The surface this nanobody covers on its target, a DUF7674 family protein from Micromonosporaceae, is a patch of helices and loops where hydrophobic side chains lie among charged ones. Every structure and binding change described here comes from computation, and none has been observed in an experiment.

Target sequence: MTTETEFVQAFVDRFPVLRPDYDDHVEDMGELLPHVIFGVGEGFTDRIVDAYLGDDDPLDWRSVLMFFEEHFDRGDRGIDEVLVTSFLDRLPWSNQPGYDLVDQLPEQLRTRFDLLRPTAGATRDS

Starting nanobody: DVQLQASGGGSVQAGGSLRLSCVASQNLTNRDLVGWYRQVPGSQRERVALIHNFFIHYAGSVEGRFTISRDNAKNSIYLQMNNLKPEDSAVYYCRAKRRESYWGQGTQVTVSS

A model of the two together, with the target as the first chain:
């Protein structure tokens, strides 16, 4: 089992409201694919943005962001790649609903996000 | 709805090559999951290759021999199959997934000794 696979399992264990989506993904793919469960269709990234935009959502998006920050930039390339390419790089653009979630990113995640989008949002909204 | 049309199957001797093609009825983007699955009678479909964004996943039995690719401008997904073995014989199905999954009708690949 890879460390990014263990990360996703820990994430779903910490936020059990995601368990049905995790189970559907594994049934569909035959195994856990961390980049796919986050980034494809209405994956975890879209779910987190929806939680930010919604009221009374059972997914605590603030705690999710802190959970990601705790695991990010700890020397694990697999975990970092999932969070960069399938979460940060999949967040809304400045002209889309939910972009304000970027202002809620903890320090390490926000620093990396600003490197990904230095033109689109970094100069005006950061 | 996305409609998918798979083609390129056929019969080949072991060691040979085939190229599968799949054309989608709507524009595909790198955000969409695309891939190829295969099925022999009496078994479940098994994943052969997937591509999402720039991440590619292969089944271990085909890694190094098969190459998945996509051409979004042509709404097409390809599977180049080299060094084919009899155990590669199956019906091959292409797949595209957004919110829901869409499947091609399948194309038969038969590899003889």
């Amino acid at each position: 089992m890879t460390t990014e696979t263990e990360f996703v399992q820990a994430f779903v264990d910490r936020f059990p409201v995601l368990r049905p989506d995790y189970d559907d993904h594994v049934e569909d793919m035959g195994e856990l694919l961390p980049h796919v469960i986050f980034g494809v269709g209405e994956g975890f990234t879209d779910r987190i943005v929806d939680a930010y935009l919604g009221d009374d959502d059972p997914l605590d998006w603030r705690s999710v962001l802190m959970f990601f920050e705790e695991h990010f930039d700890r020397g694990d390339r697999g975990i970092d790649e999932v969070l960069v390419t399938s979460f940060l790089d999949r967040l809304p653009w400045s002209n889309q609903p939910g972009y304000d979630l970027v202002d809620q990113l903890p320090e390490q995640l926000r620093t990396r996000f600003d490197l990904l989008r230095p033109t689109a949002g970094a100069t005006r909204d950061s | 709805d996305v409609q998918l049309q798979a083609s390129g199957g056929g019969s080949v001797q072991a060691g040979g090559s085939l190229r599968l093609s799949c054309v989608a009825s709507q524009n595909l983007t790198n955000r969409d999951l695309v891939g190829w699955y295969r099925q022999v009678p009496g078994s479940q479909r098994e994943r052969v290759a997937l591509i999402h964004n720039f991440f590619i996943h292969y089944a271990g039995s085909v890694e190094g021999r098969f190459t998945i690719s996509r051409d979004n401008a042509k709404n097409s997904i390809y599977l180049q199959m080299n060094n084919l073995k009899p155990e590669d014989s199956a019906v091959y199905y292409c797949r595209a997934k957004r919110r829901e999954s869409y499947w091609g009708q399948g194309t038969q690949v038969t590899v003889s000794s």

Residues are numbered sequentially along each chain, without an antibody numbering scheme. All substitutions are in the binder, and each candidate is built on the current lead and compared with it. The starting nanobody is the lead until a candidate outperforms it.

## Candidate 1: position 97

Q: What does Lys97 to Tyr, in CDR3, do to binding?

A: It is predicted to impair binding severely. Lys97 forms a salt bridge with target Asp28 and rests against target Met29 and Val40. The variant cannot be placed reliably, perhaps because a bulky, neutral ring is a poor replacement for a flexible, charged chain.

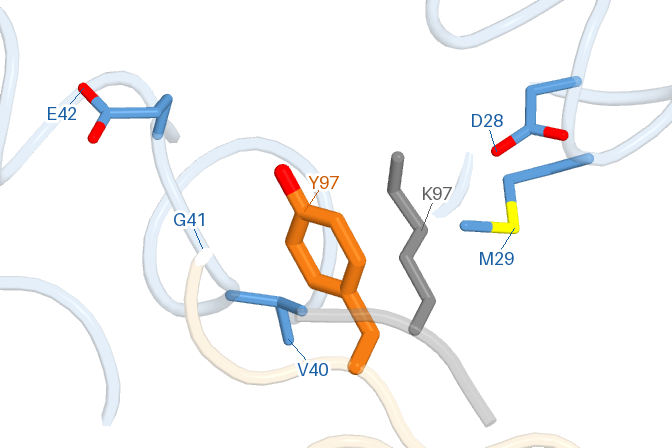
Lys97 to Tyr near target Asp28, Met29 and Val40, with the old side chain gray, the new one orange and target residues blue. These views use one predicted model apiece and draw its polar contacts as dashes; the text counts only contacts that most of the models share.

## Candidate 2: CDR1 and CDR3

Q: Are Leu33 to Glu, Arg99 to Tyr and Ser101 to Val together enhancing, neutral or detrimental?

A: Strongly detrimental, the model predicts. Binder Leu33 nestles against target Met29, Val36 and Val40, Arg99 pairs with target Glu42, and Ser101 has no regular partner. No dependable pose emerges. Putting a charge against that hydrophobic patch is a plausible cause, though no substitution is isolated.

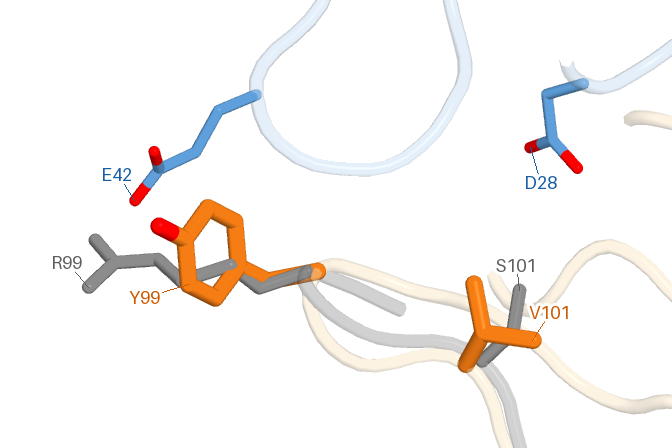
Arg99 to Tyr and Ser101 to Val, laid onto the earlier pose, with target Asp28 and Glu42.

## Candidate 3: all three CDRs

Q: What is the verdict on Asn30 to Leu, Phe55 to Ile and Arg98 to Tyr?

A: Detrimental, by prediction. Phe55 leans on target His35 and Thr85, while Asn30 and Arg98 only graze the target. The variant's position is uncertain, and any of the three could be responsible.

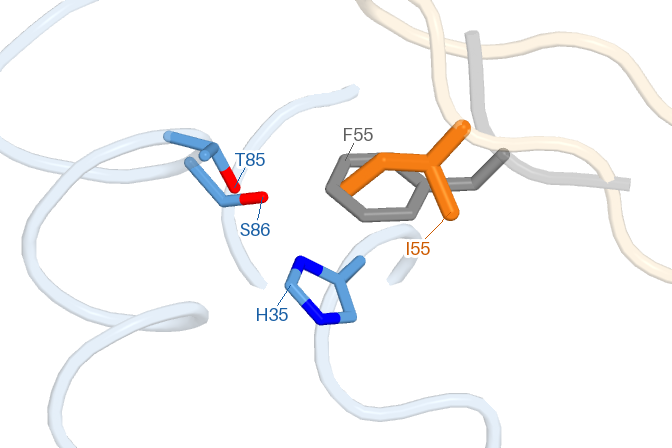
Phe55 to Ile beside target His35, Thr85 and Ser86.

## Candidate 4: position 55

Q: With Phe55 to Ser, in CDR2, is binding tightened or loosened?

A: Loosened, by the look of the model, which finds no convincing pose. Small, polar serine probably cannot replace the ring's contact with target His35 and Thr85.

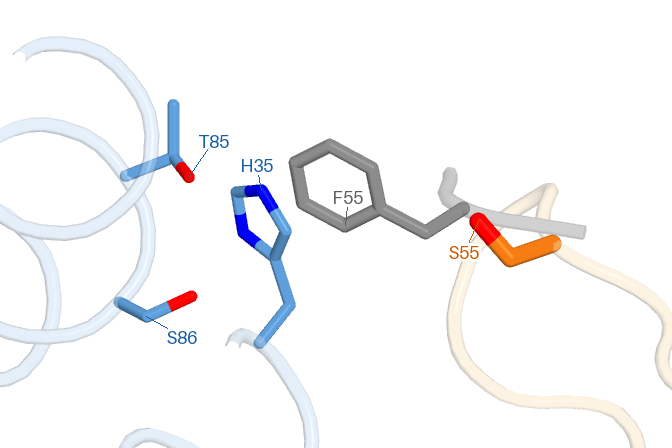
Phe55 to Ser beside target His35, Thr85 and Ser86.

## Candidate 5: position 55

Q: Does Phe55 to Leu enhance binding?

A: No, it is expected to reduce binding, and the pose is again unresolved. Leucine is hydrophobic too, which suggests that the size or flat shape of the ring matters against target His35.

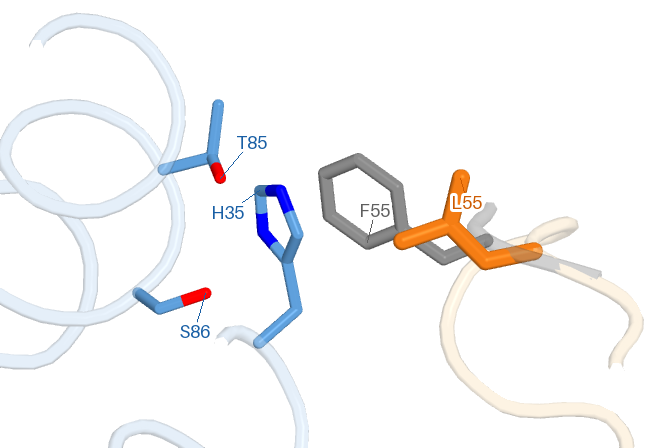
Phe55 to Leu beside target His35, Thr85 and Ser86.

## Candidate 6: position 52

Q: Does His52 to Tyr, in CDR2, make the nanobody bind better?

A: Yes, predicted binding rises sharply, and this becomes the current lead. His52 contacts target Val36, Gly39 and Val40 and hydrogen-bonds to target Arg90. Tyrosine keeps all that, reaches target His35 and adds hydrogen bonds to the backbone of Gly39 and Val40. A longer ring tipped with a hydroxyl seems well suited to a site offering both hydrophobic surface and exposed backbone.

Nearby, framework Arg47 gains a hydrogen bond to the backbone of target Met29, Phe55 trades target Thr85 for Glu81, and binder Leu33 loses target Val40.

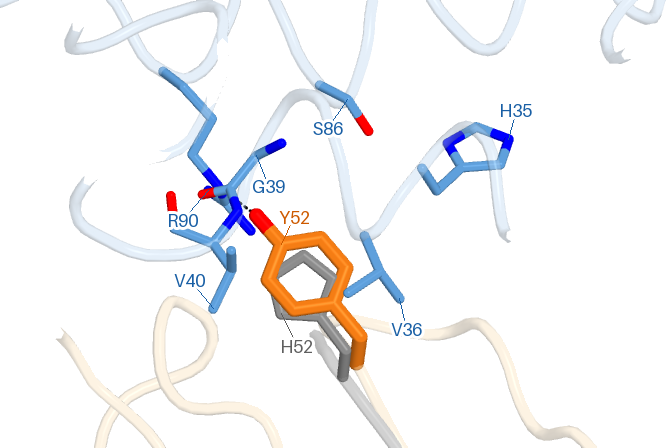
His52 to Tyr among target His35, Val36, Gly39, Val40 and Arg90.

## Candidate 7: position 99

Q: How does Arg99 to Asn, in CDR3, affect binding?

A: It enhances predicted binding and joins Tyr52 in the current lead. Asparagine still touches target Glu42 but gives up the salt bridge, so the local contacts do not explain the gain. Elsewhere, binder Leu33 recovers target Val40 and Phe55 leaves target Glu81.

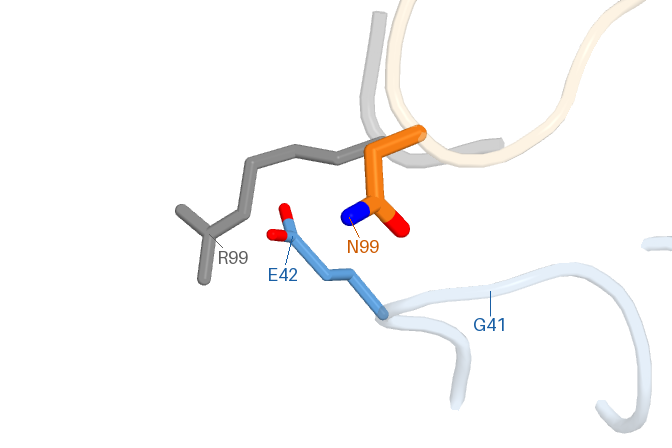
Arg99 to Asn beside target Gly41 and Glu42.

## Candidate 8: position 98

Q: Is Arg98 to Lys, in CDR3, enhancing, neutral or detrimental?

A: About neutral in the model, so Arg98 stays. Both residues are positively charged and merely brush target Val40 and Gly41.

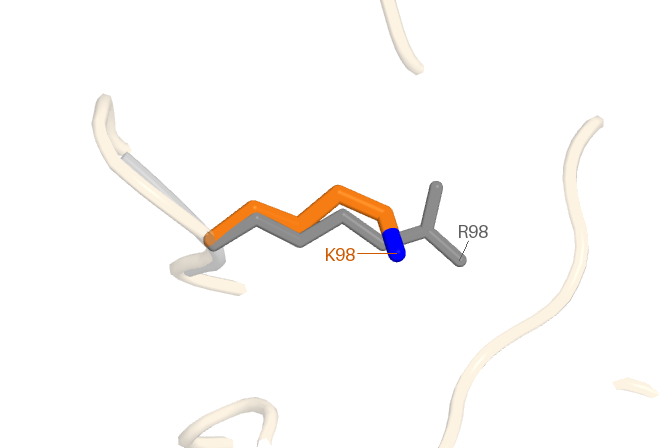
Arg98 to Lys, with no target residue close enough to be drawn.

## Candidate 9: position 55

Q: What is the verdict on Phe55 to Tyr?

A: The prediction is roughly neutral, and the lead is unchanged. Phe55 now sits against target His35 and Val36, whereas tyrosine meets target Leu33 and Val36. Keeping an aromatic ring seems to be enough.

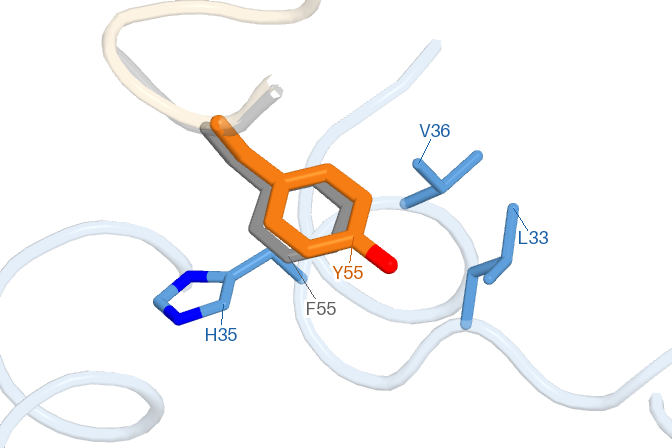
Phe55 to Tyr near target Leu33, His35 and Val36.

## Candidate 10: position 33

Q: With Leu33 to Met, in CDR1, is binding tightened or loosened?

A: Seemingly neither, as modelled, so leucine remains. Methionine holds target Met29 and Val40 but not Val36. Tyr52 also loses Val36, and binder Arg31 eases away from target Arg90. The patch appears to accept either hydrophobic chain.

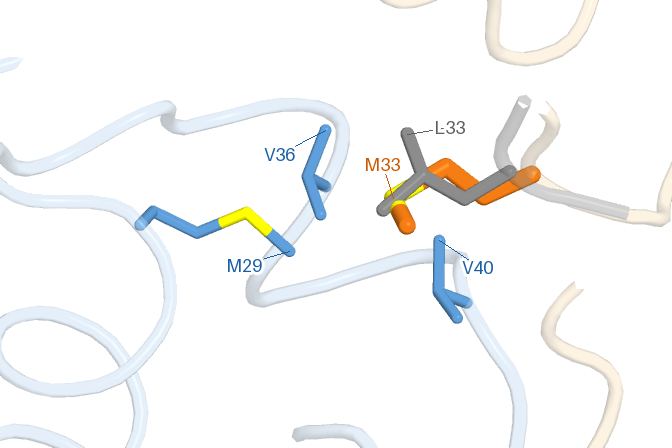
Leu33 to Met near target Met29, Val36 and Val40.

## Candidate 11: CDR2 and CDR3

Q: Do Leu50 to Met, Asn53 to Asp and Arg95 to Met enhance binding?

A: No, computed binding falls steeply. Met50 sits more snugly against target Met29 and Leu33, but Asp53 loses asparagine's faint contact with target Thr85 and Arg90. Met95 drops the salt bridge to target Asp28, although Lys97 picks one up. His57 also loses target Glu31 and Leu33. Removing Arg95 is a reasonable suspect, but it is not tested alone.

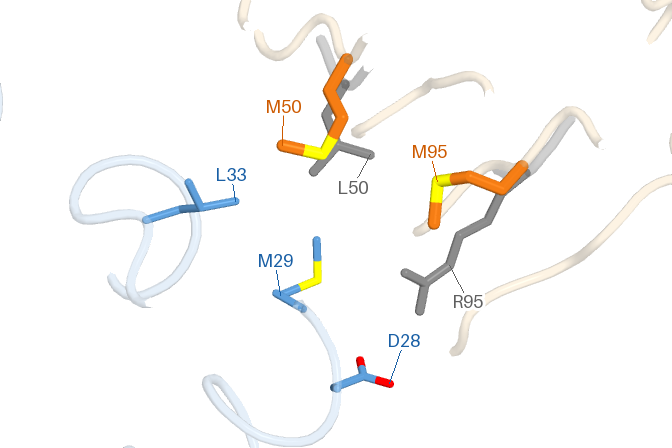
Leu50 to Met and Arg95 to Met, with target Asp28, Met29 and Leu33.

## Candidate 12: position 57

Q: Does His57 to Tyr, in CDR2, make the nanobody bind better?

A: No, predicted binding stays about the same, and His57 is retained. Tyrosine keeps target Leu33 and adds Val36 but forfeits a hydrogen bond to target Glu31, changes that may offset each other.

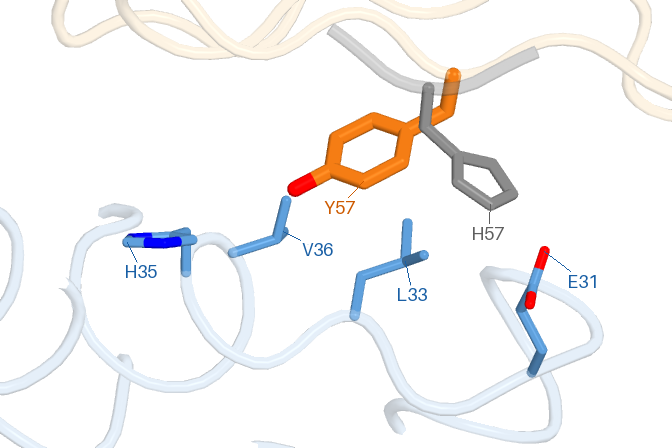
His57 to Tyr near target Glu31, Leu33 and Val36.

## Candidate 13: CDR1

Q: What do Asn30 to Glu, Arg31 to Trp and Leu33 to Ala do to binding?

A: They are predicted to impair it badly. In the lead, Asn30 skims target Arg90, and binder Arg31 lies against target Arg90 and Arg124 despite their like charge. The variant has no trustworthy pose. Alanine may leave the Met29, Val36 and Val40 patch of the target uncovered, but the three effects cannot be separated.

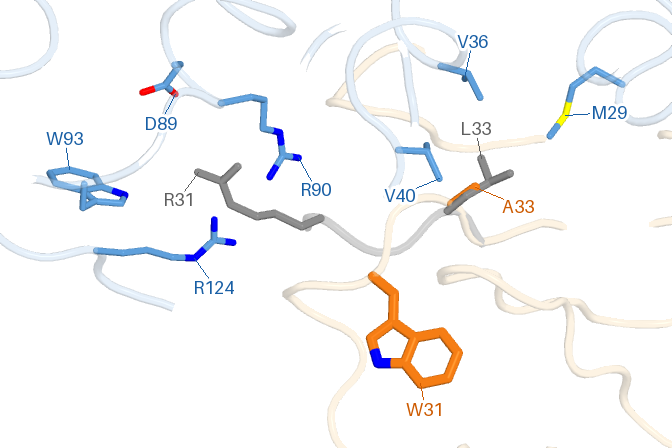
Arg31 to Trp and Leu33 to Ala, laid onto the earlier pose, with target Met29, Val36, Val40, Arg90 and Arg124.

## Candidate 14: CDR2 and CDR3

Q: Are Tyr52 to Trp, Arg98 to Leu and Asn99 to His enhancing, neutral or detrimental?

A: Highly detrimental in the prediction, with no clear placement on the target. Tryptophan is bulkier and lacks the hydroxyl, so it may disturb Tyr52's hydrogen bonds to target Gly39 and Arg90. The two CDR3 substitutions could contribute too.

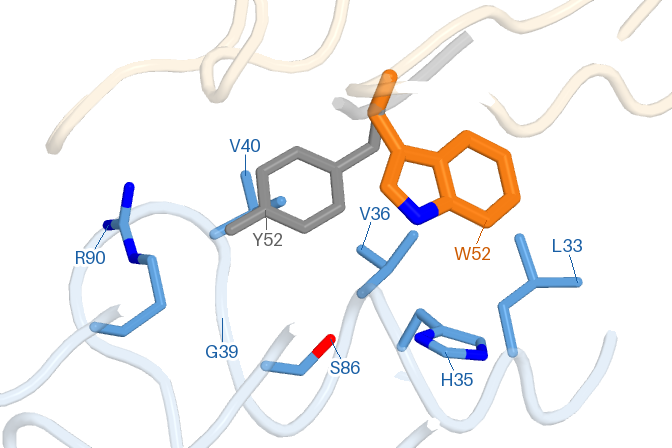
Tyr52 to Trp among target His35, Val36, Gly39, Val40 and Arg90.

## Candidate 15: position 55

Q: What is the verdict on Phe55 to Ser in the current lead?

A: Detrimental again, the model says. Serine hardly reaches target His35 and loses Val36, while His57 loses its hydrogen bond to target Glu31. A new salt bridge from binder Arg31 to target Asp89 and a hydrogen bond from Tyr52 to the target's Val40 backbone apparently cannot make up for the ring.

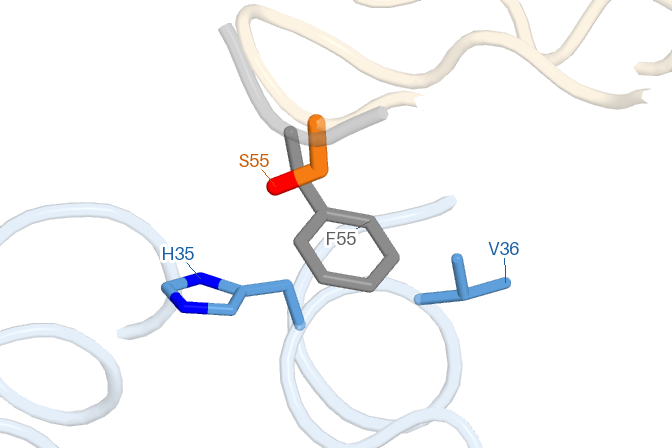
Phe55 to Ser beside target His35 and Val36.

## Candidate 16: position 53

Q: With Asn53 to Thr, in CDR2, is binding tightened or loosened?

A: Loosened, going by the prediction. Asn53 lightly touches target Thr85 and Arg90, and threonine makes no consistent contact. So small a change hardly explains the result, though branched threonine might alter the loop's shape.

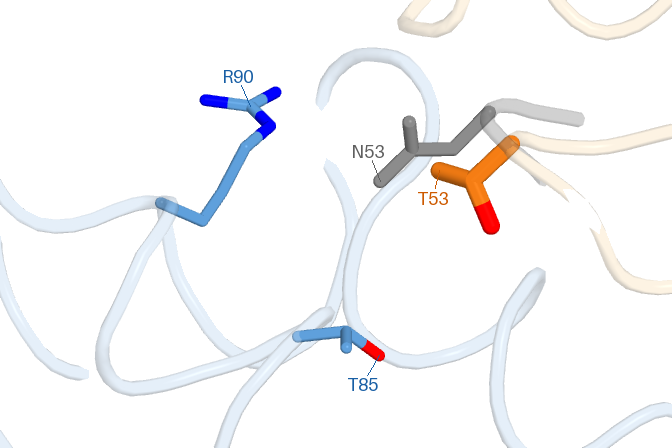
Asn53 to Thr near target Thr85 and Arg90.

## Candidate 17: CDR1 and CDR2

Q: Do Leu33 to Met, Phe55 to Tyr and His57 to Ser enhance binding?

A: Yes, they enhance modelled binding, and all three enter the current lead. Met33 keeps target Met29 and Val40, Tyr55 keeps target His35, and both release Val36. Ser57 stays against target Leu33 without the hydrogen bond to Glu31. Binder Thr29 now meets target Ser126, and Arg47 meets target Leu33, perhaps because serine leaves room. The first two substitutions are about neutral singly and Ser57 is never tried alone, so the credit belongs to the combination.

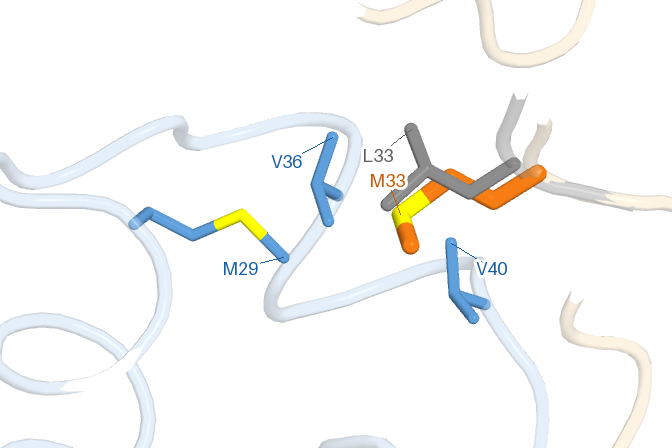
Leu33 to Met near target Met29, Val36 and Val40.

## What this target wants

Candidate 17 is the best design overall, predicted to bind far better than the start and with a confidently modelled interface. It carries Leu33 to Met, His52 to Tyr, Phe55 to Tyr, His57 to Ser and Arg99 to Asn.

Final nanobody: DVQLQASGGGSVQAGGSLRLSCVASQNLTNRDMVGWYRQVPGSQRERVALIYNFYISYAGSVEGRFTISRDNAKNSIYLQMNNLKPEDSAVYYCRAKRNESYWGQGTQVTVSS

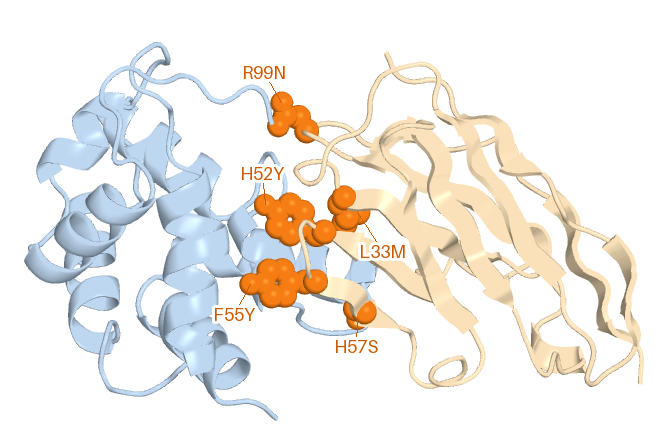
The final complex, with the target pale blue, the binder pale orange and side chains that differ from the start as orange spheres.

The predictions favor tyrosine at binder position 52, covering target His35, Gly39 and Val40 and hydrogen-bonding to the Gly39 backbone. They also favor an aromatic ring at 55 near target His35, and leucine or methionine at 33 against target Met29 and Val40. Around that core, the best design keeps Arg47 paired with target Glu31, Arg95 paired with target Asp28, and Lys97 against target Val40. Asparagine is preferred to arginine at 99, while 57 accepts several side chains.

The predictions argue against serine or leucine at 55, tyrosine at 97 and threonine at 53. A charged or tiny residue at 33, tryptophan at 52 and the loss of Arg95 also look risky, though each appears only alongside other substitutions.